Side-chain recognition between a minibinder and a HicB family antitoxin

The target is a type II toxin-antitoxin system HicB family antitoxin from Bacteroidales, possibly a single domain of it: MDRASKNVHFEGKWEGANKQVEVKLSLIIFEDSGSQVVYCPALDVYGYGVTEKEALDSFKVCLGEFLKYTLNKGTLHSEMAKMGWTIRKKKFTPPLFSKLLKINEDFSDIFNNHNFKKIDQNINIPILA

The starting binder is a 65-residue miniprotein: VSEDDNPLNSPAIPTLIKRPLRRKLPPETLERLSTPEGIDELAGSDDGIVRQAVHILNLARRRAQ

Computed backbone of the complex, before any changes:
């Protein structure tokens, strides 16, 4: 099966951004309270729904709102740094899973106590400065 | 009883989403989101964290209807 056909592409122009950086991020998918949940620990964004597709669509909405808002406020890089990213010039380095397990209680709980599926997605992150 | 009627406590919302939802918002905003009228008012908020919360709550409200 073609890997490109299985990747969920988060596309669109980020208004107010001069350019964007494509990064590959891990998403985790798990069941909680009768719903499917999609979570990106590197950005601390959730979505949910009855099905995995619905949960992913919900996640895209929440991801878009997070990125748009933090870009418009000029706080995107500071928020990412709080979540463990390293940002240097043109390079955005997400936190390792091992770091996320130490600093993110919600992710640690999921990783240790729930069955989950991991998928990797290419996500475009806007750059203003 | 009032905690059980709070949309933020809906059983349709995954347990692991409820905690970050509550942590990301100021208390006055959580109070407004505790009613359907407040959720509807905040749907047009300039704050993307608030709009995420409204989205989460509206998914749960649709399932209750």
């Amino acid at each position: 099966m073609d890997r490109a056909s299985k990747n969920v592409h988060f596309e669109g122009k980020w208004e107010g951004a001069n350019k964007q950086v494509e990064v590959k991020l891990s998403l985790i998918i798990f069941e909680d309270s009768g719903s499917q949940v999609v979570y990106c620990p590197a950005l601390d964004v959730y979505g949910y729904g009855v099905t995995e597709k619905e949960a992913l669509d919900s996640f895209k909405v929440c991801l878009g709102e997070f990125l748009k808002y933090t870009l418009n406020k000029g706080t995107l890089h500071s928020e990412m740094a709080k979540m463990g990213w390293t940002i240097r010039k043109k390079k955005f380095t997400p936190p390792l899973f091992s770091k996320l397990l130490k600093i993110n209680e919600d992710f640690s709980d999921i990783f240790n106590n729930h069955n989950f599926k991991k998928i990797d997605q290419n996500i475009n992150i806007p750059i203003l400065a | 009883v009032s905690e059980d009627d709070n949309p933020l406590n809906s059983p349709a919302i995954p347990t692991l989403i409820k905690r970050p939802l509550r942590r990301k918002l100021p208390p006055e905003t959580l109070e407004r989101l505790s009613t359907p009228e407040g959720i509807d008012e905040l749907a047009g908020s300039d704050d993307g964290i608030v709009r995420q919360a409204v989205h989460i709550l509206n998914l749960a409200r649709r399932r209750a209807q």

The site is built around target strands that carry the aromatics F30, Y46 and Y48 and the acids D32 and D44. Target helices add a surface running from S58 to Y69 and an acidic patch at D106 and D109. The binder's first helix lies against the strands and the acidic patch, while its fourth helix meets Y48 and the S58 to Y69 surface. All structures and outcomes here are computed predictions, not laboratory measurements.

With I49P, predicted binding is stronger than for the starting design. Near the start of the binder's fourth helix, proline packs against target Y69 just as isoleucine does, but the pose shifts. Binder L16 gains a backbone hydrogen bond to Y46 and contact with Y48, and binder K18 pairs with D32, while P14 leaves D32, V37 and Y48. Proline suits a helix's first turn and may help by reseating the binder. This variant becomes the running best.

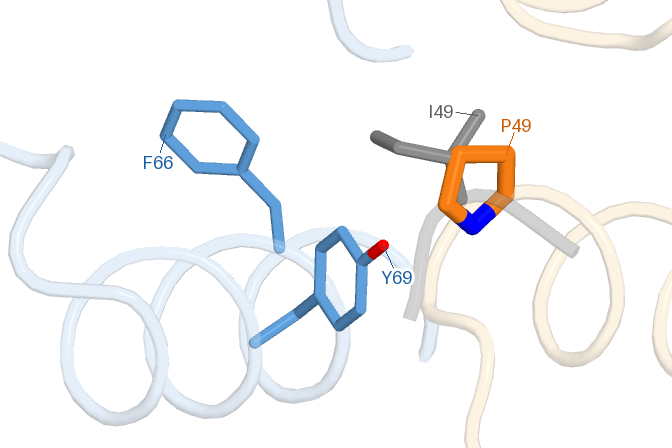
I49P beside target F66 and Y69, with the old side chain gray, the new one orange and target residues blue. These views use one predicted model apiece and draw its polar contacts as dashes; only those that persist from model to model count as bonds in the text.

P7Q leaves predicted binding essentially unchanged. The binder's loop proline rests on target D109, whereas glutamine finds no lasting partner. Elsewhere, binder P20 trades D44 and Y46 for D106, and Q52 leaves E65. The loop contact appears dispensable, and the edit is not kept.

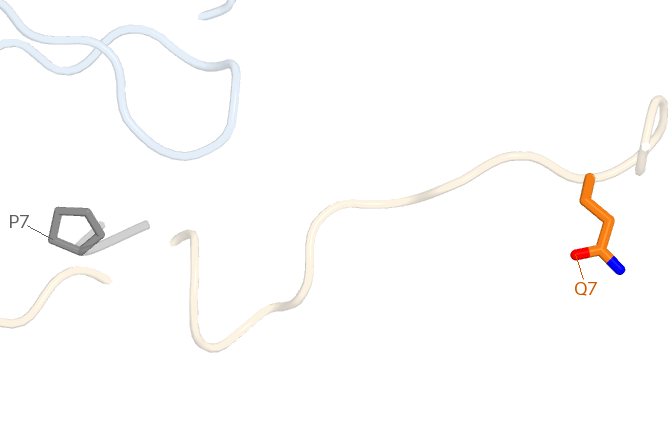
P7Q, with the old binder laid onto the new pose and no target residue near enough to draw.

P20W/K24R is predicted to boost binding greatly. In the binder's first helix, P20 lies against target Y39, D44 and Y46; tryptophan retains Y46 and hydrogen-bonds to the D44 backbone. R24 replaces lysine's hydrogen bond to that backbone with a salt bridge to the side chain. The pose shifts again, restoring the P14 contacts and undoing the recent gains at L16 and K18. An indole offers both a broad face and a hydrogen-bond donor, and removing proline may steady the helix, but the two edits cannot be credited separately. Both are carried forward.

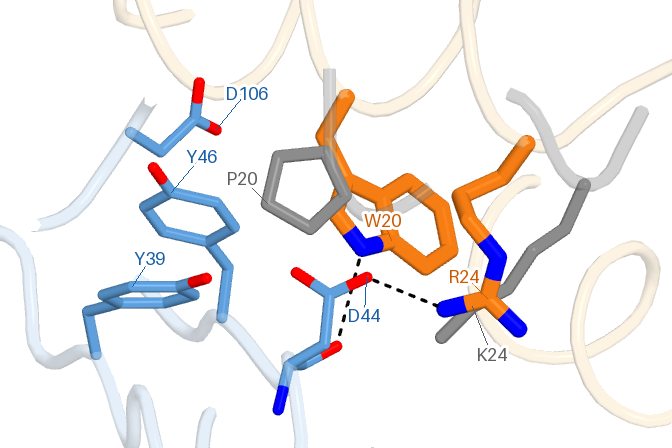
P20W/K24R with target Y39, D44, Y46 and D106.

For T15E/L16P, predicted binding stays about level. Binder E15 keeps a backbone hydrogen bond to target D32 but loses threonine's bonds to S33. P16 retains F30 and Y46, gives up I110, and touches D32 instead of bonding to it, as proline lacks an amide hydrogen. The R19 bridge to D106 and the R24 bridge to D44 disappear, perhaps offset by new hydrogen bonds from binder D47 to Y69 and Q52 to the C62 backbone. The running best stands.

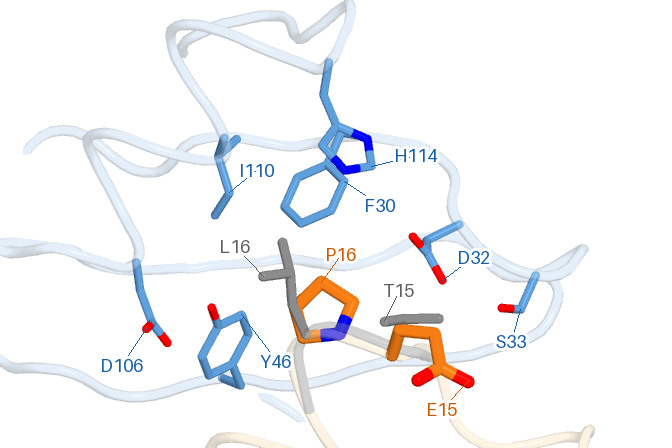
T15E/L16P with target F30, D32, S33, Y46, D106, I110 and H114.

W20R/P49F is predicted to diminish binding and is set aside. Binder R20 preserves tryptophan's contacts and adds a salt bridge to target D44, while F49 reaches F66 as well as Y69. However, binder R23 loses its bridge to D44 and L16 leaves Y46. The new arginine may merely displace its neighbor, or the loss of either ring may matter in ways these contacts do not show.

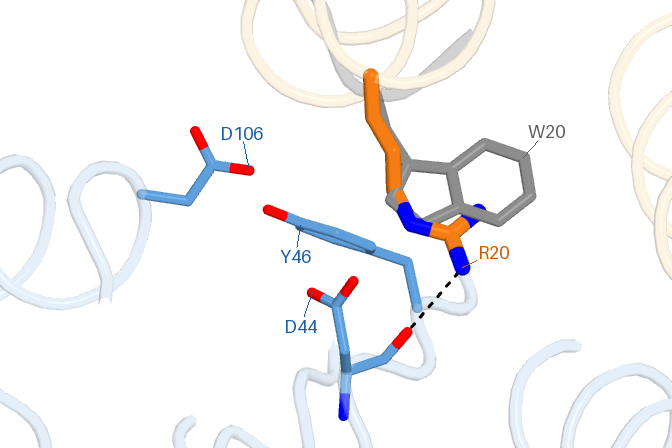
W20R with target D44, Y46 and D106.

D4E makes no appreciable difference to predicted binding and is not retained. Neither acid, in the binder's N-terminal loop, makes sustained contact with the target.

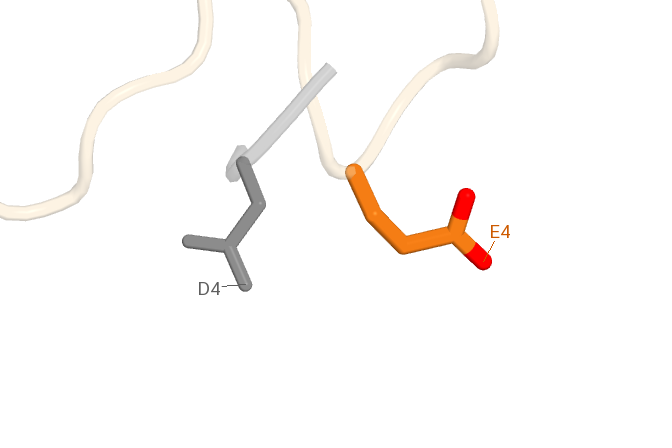
D4E, with the old binder overlaid on the new pose and no target residue within drawing range.

Predicted binding also holds steady with A12T/R51K. Binder loop position 12 only grazes target S35 and Y48 with either residue. In the fourth helix, K51 still lies against E65 but lacks both arginine's salt bridge to it and the close approach to positively charged K68. Lost attraction and relieved repulsion may cancel. Neither edit is kept.

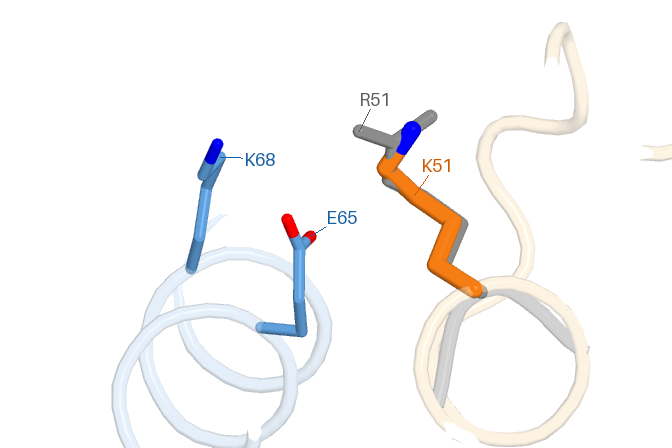
R51K with target E65 and K68.

P14G/R19Y/R63Y has little net effect on predicted binding. Glycine gives up binder P14's packing on target D32, V37 and Y48, and Y19 forfeits the salt bridges to D106 and D109. Y63 loses arginine's hydrogen bond to S35 but spreads from V50 onto Y48 and G49 and bonds to E54. Binder A12 and I17 gain backbone hydrogen bonds, while W20 and R23 lose their links to D44. Gains and losses seem to balance, and the running best remains.

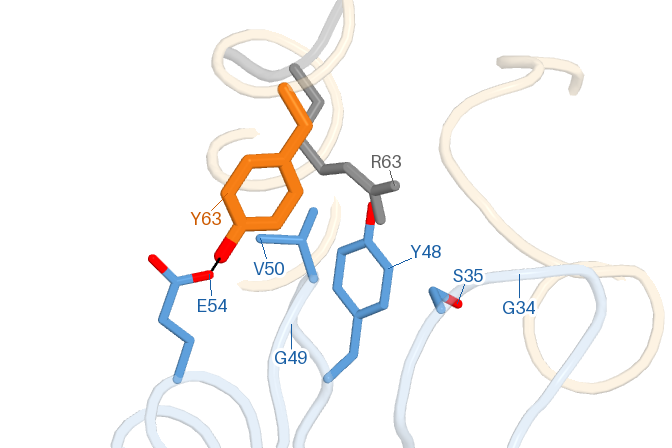
R63Y with target G34, S35, Y48, G49, V50 and E54.

With D46Y/H55Q, predicted binding is weaker, and the pair is dropped. Binder loop position 46 only brushes target Y69 before and after. In the fourth helix, H55 hydrogen-bonds to S58 and fits against S58, V61 and C62, whereas glutamine keeps only V61. Losing a flat ring that combines packing with polar recognition is the likelier cause, though it is not tested alone.

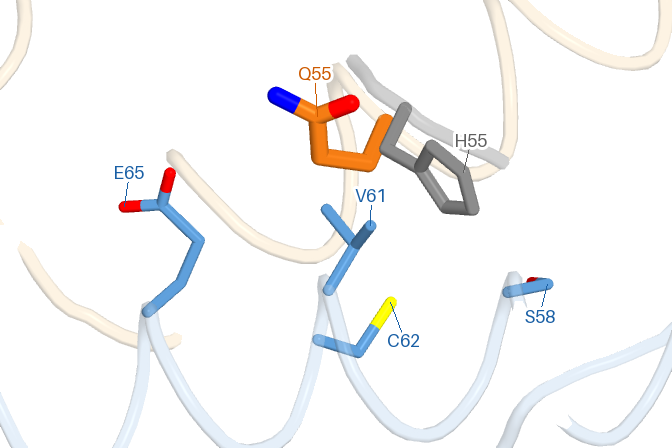
H55Q with target S58, V61, C62 and E65.

A12F/I17V/I56F is predicted to boost binding. Binder F12 remains marginal at target S35 and Y48, and V17 touches Y46 and Y48 as isoleucine does. In the fourth helix, F56 preserves I56's packing and backbone hydrogen bond with Y48 while extending to Y46 and C62. A ring plausibly fills this largely nonpolar space better, although no variant isolates its contribution. All three edits enter the running best.

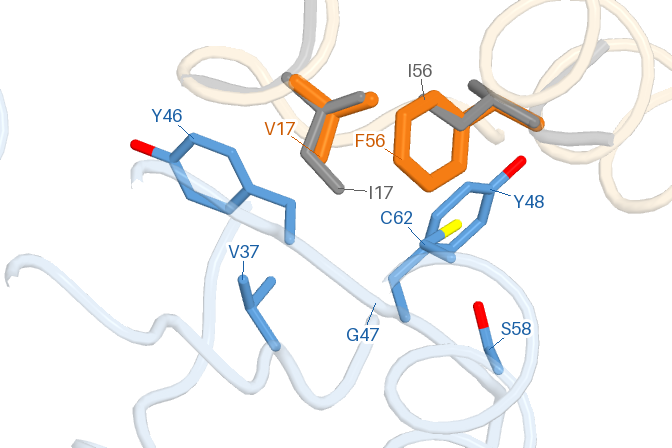
I17V/I56F with target V37, Y46, G47, Y48, S58 and C62.

P11K/F12L gives much the same predicted binding and is not adopted. These binder loop residues only skim the target, position 11 at S33 and position 12 at S35 and Y48. The tolerance of leucine suggests that the ring at 12 is unimportant.

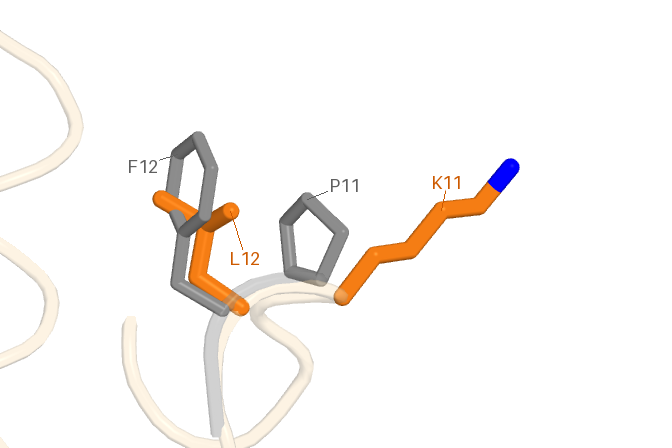
P11K/F12L, with no target residue close enough to be shown.

Predicted binding is weaker for P14T/T15V/R23E. Binder T14 retains proline's partners and adds target S33, while V15 keeps the backbone bonds to D32 and S33 but has no hydroxyl to bond with S33. E23 replaces arginine's salt bridges to D44 and D106 with a negative charge near D106, and W20 loses its hydrogen bond to D44. Repulsion on this acidic surface is a plausible cause, though the other edits may contribute. None is kept.

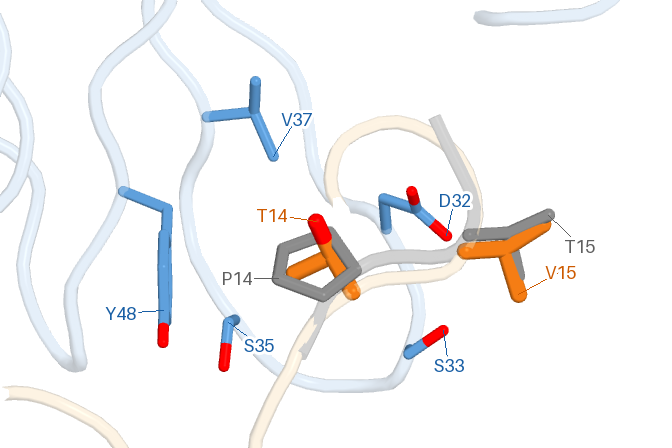
P14T/T15V with target D32, S33, S35, V37 and Y48.

I13V/V17I/W20Q is predicted to diminish binding and is discarded. Binder position 13 stays peripheral, and 17 still meets target Y46 and Y48. Q20 touches Y46 but lacks tryptophan's hydrogen bond to the D44 backbone, which R24 now engages. Binder L16 leaves Y46 and R23 loses D44, just as in the variant containing R20. The recurrence suggests that tryptophan helps organize its neighbors.

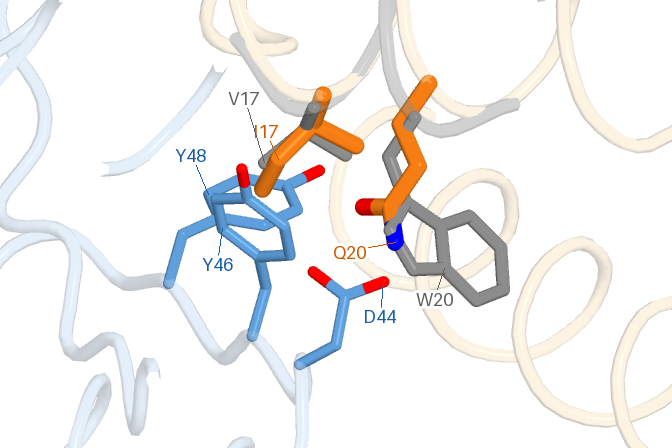
V17I/W20Q with target D44, Y46 and Y48.

D47H/R63E leaves predicted binding about where it is. In a binder loop, H47 settles against target Y69, which aspartate only grazes. E63 keeps V50 but loses arginine's hydrogen bond to S35. Position 63 seems tolerant even of reversed charge, and the running best is unchanged.

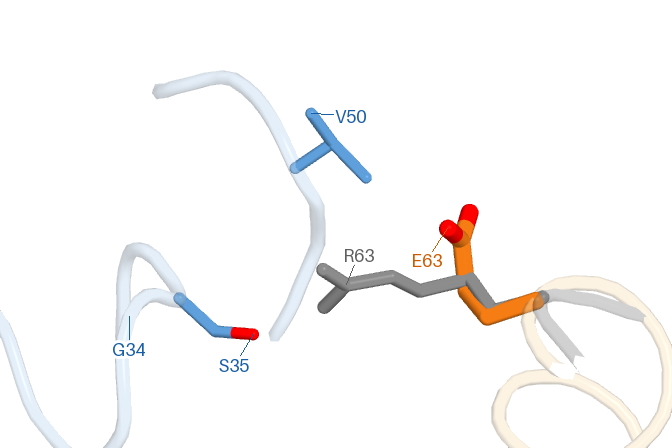
R63E with target G34, S35 and V50.

Q52E is neutral for predicted binding and is not carried forward. Both side chains, of similar shape, reach target C62 from the binder's fourth helix, so the contact probably depends little on charge.

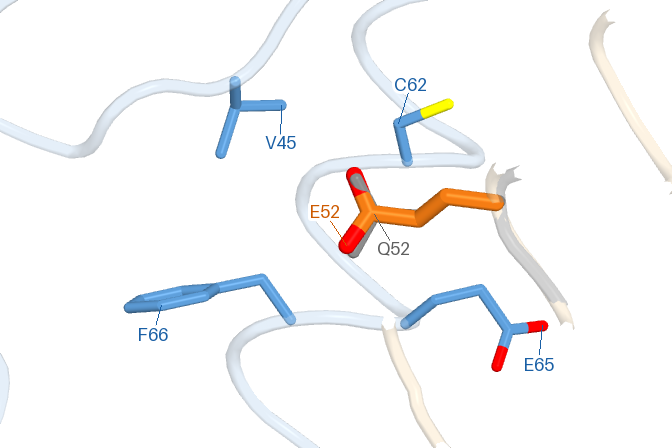
Q52E with target V45, C62, E65 and F66.

With R24I/R51Q/F56W, predicted binding is weaker. Binder I24 cannot form arginine's salt bridge and scarcely reaches target D44. Q51 stays against E65, losing both that salt bridge and the unfavorable approach to K68. W56 has the same partners as phenylalanine, but binder V17 loses Y48, possibly through crowding. Lost charge pairing and added bulk could each contribute, and the variant is set aside.

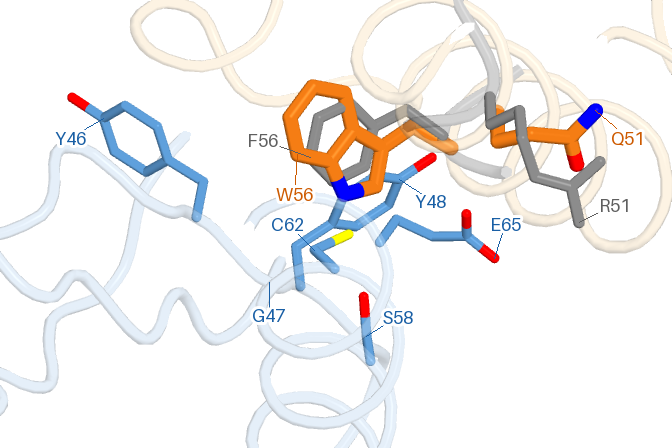
R51Q/F56W with target Y46, G47, Y48, S58, C62 and E65.

The best design overall carries A12F/I17V/P20W/K24R/I49P/I56F, with a confidently modelled interface and much stronger predicted binding than the start: VSEDDNPLNSPFIPTLVKRWLRRRLPPETLERLSTPEGIDELAGSDDGPVRQAVHFLNLARRRAQ

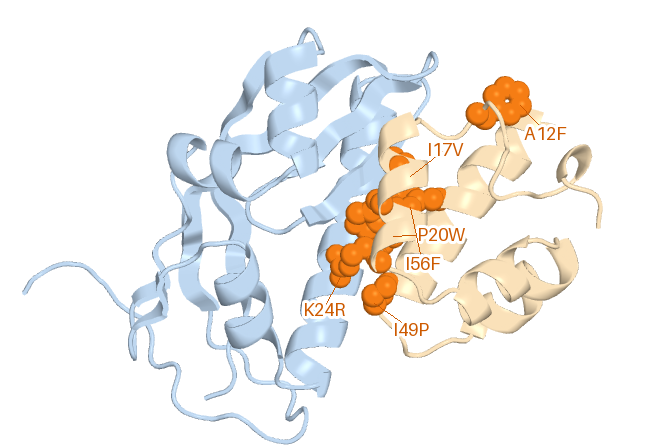
The final complex, with the target pale blue, the binder pale orange and side chains that differ from the start as orange spheres.

The predictions favor a binder that covers target Y46 and Y48 with nonpolar side chains: L16, V17, L59 and especially the rings of W20 and F56, with W20 also bonding to the D44 backbone. They favor arginines at binder positions 23 and 24 facing target D44 and D106, histidine at 55 against S58, V61 and C62, and proline at 49 beside Y69. Binder positions 4, 7, 11, 12, 47, 52 and 63 appear permissive.

The changes to avoid are those found in variants with weaker predicted binding, chiefly an acid at 23, an uncharged residue at 24, glutamine at 55 and replacement of W20 by a flexible polar side chain. Each is tested only alongside other edits, so these preferences remain inferences.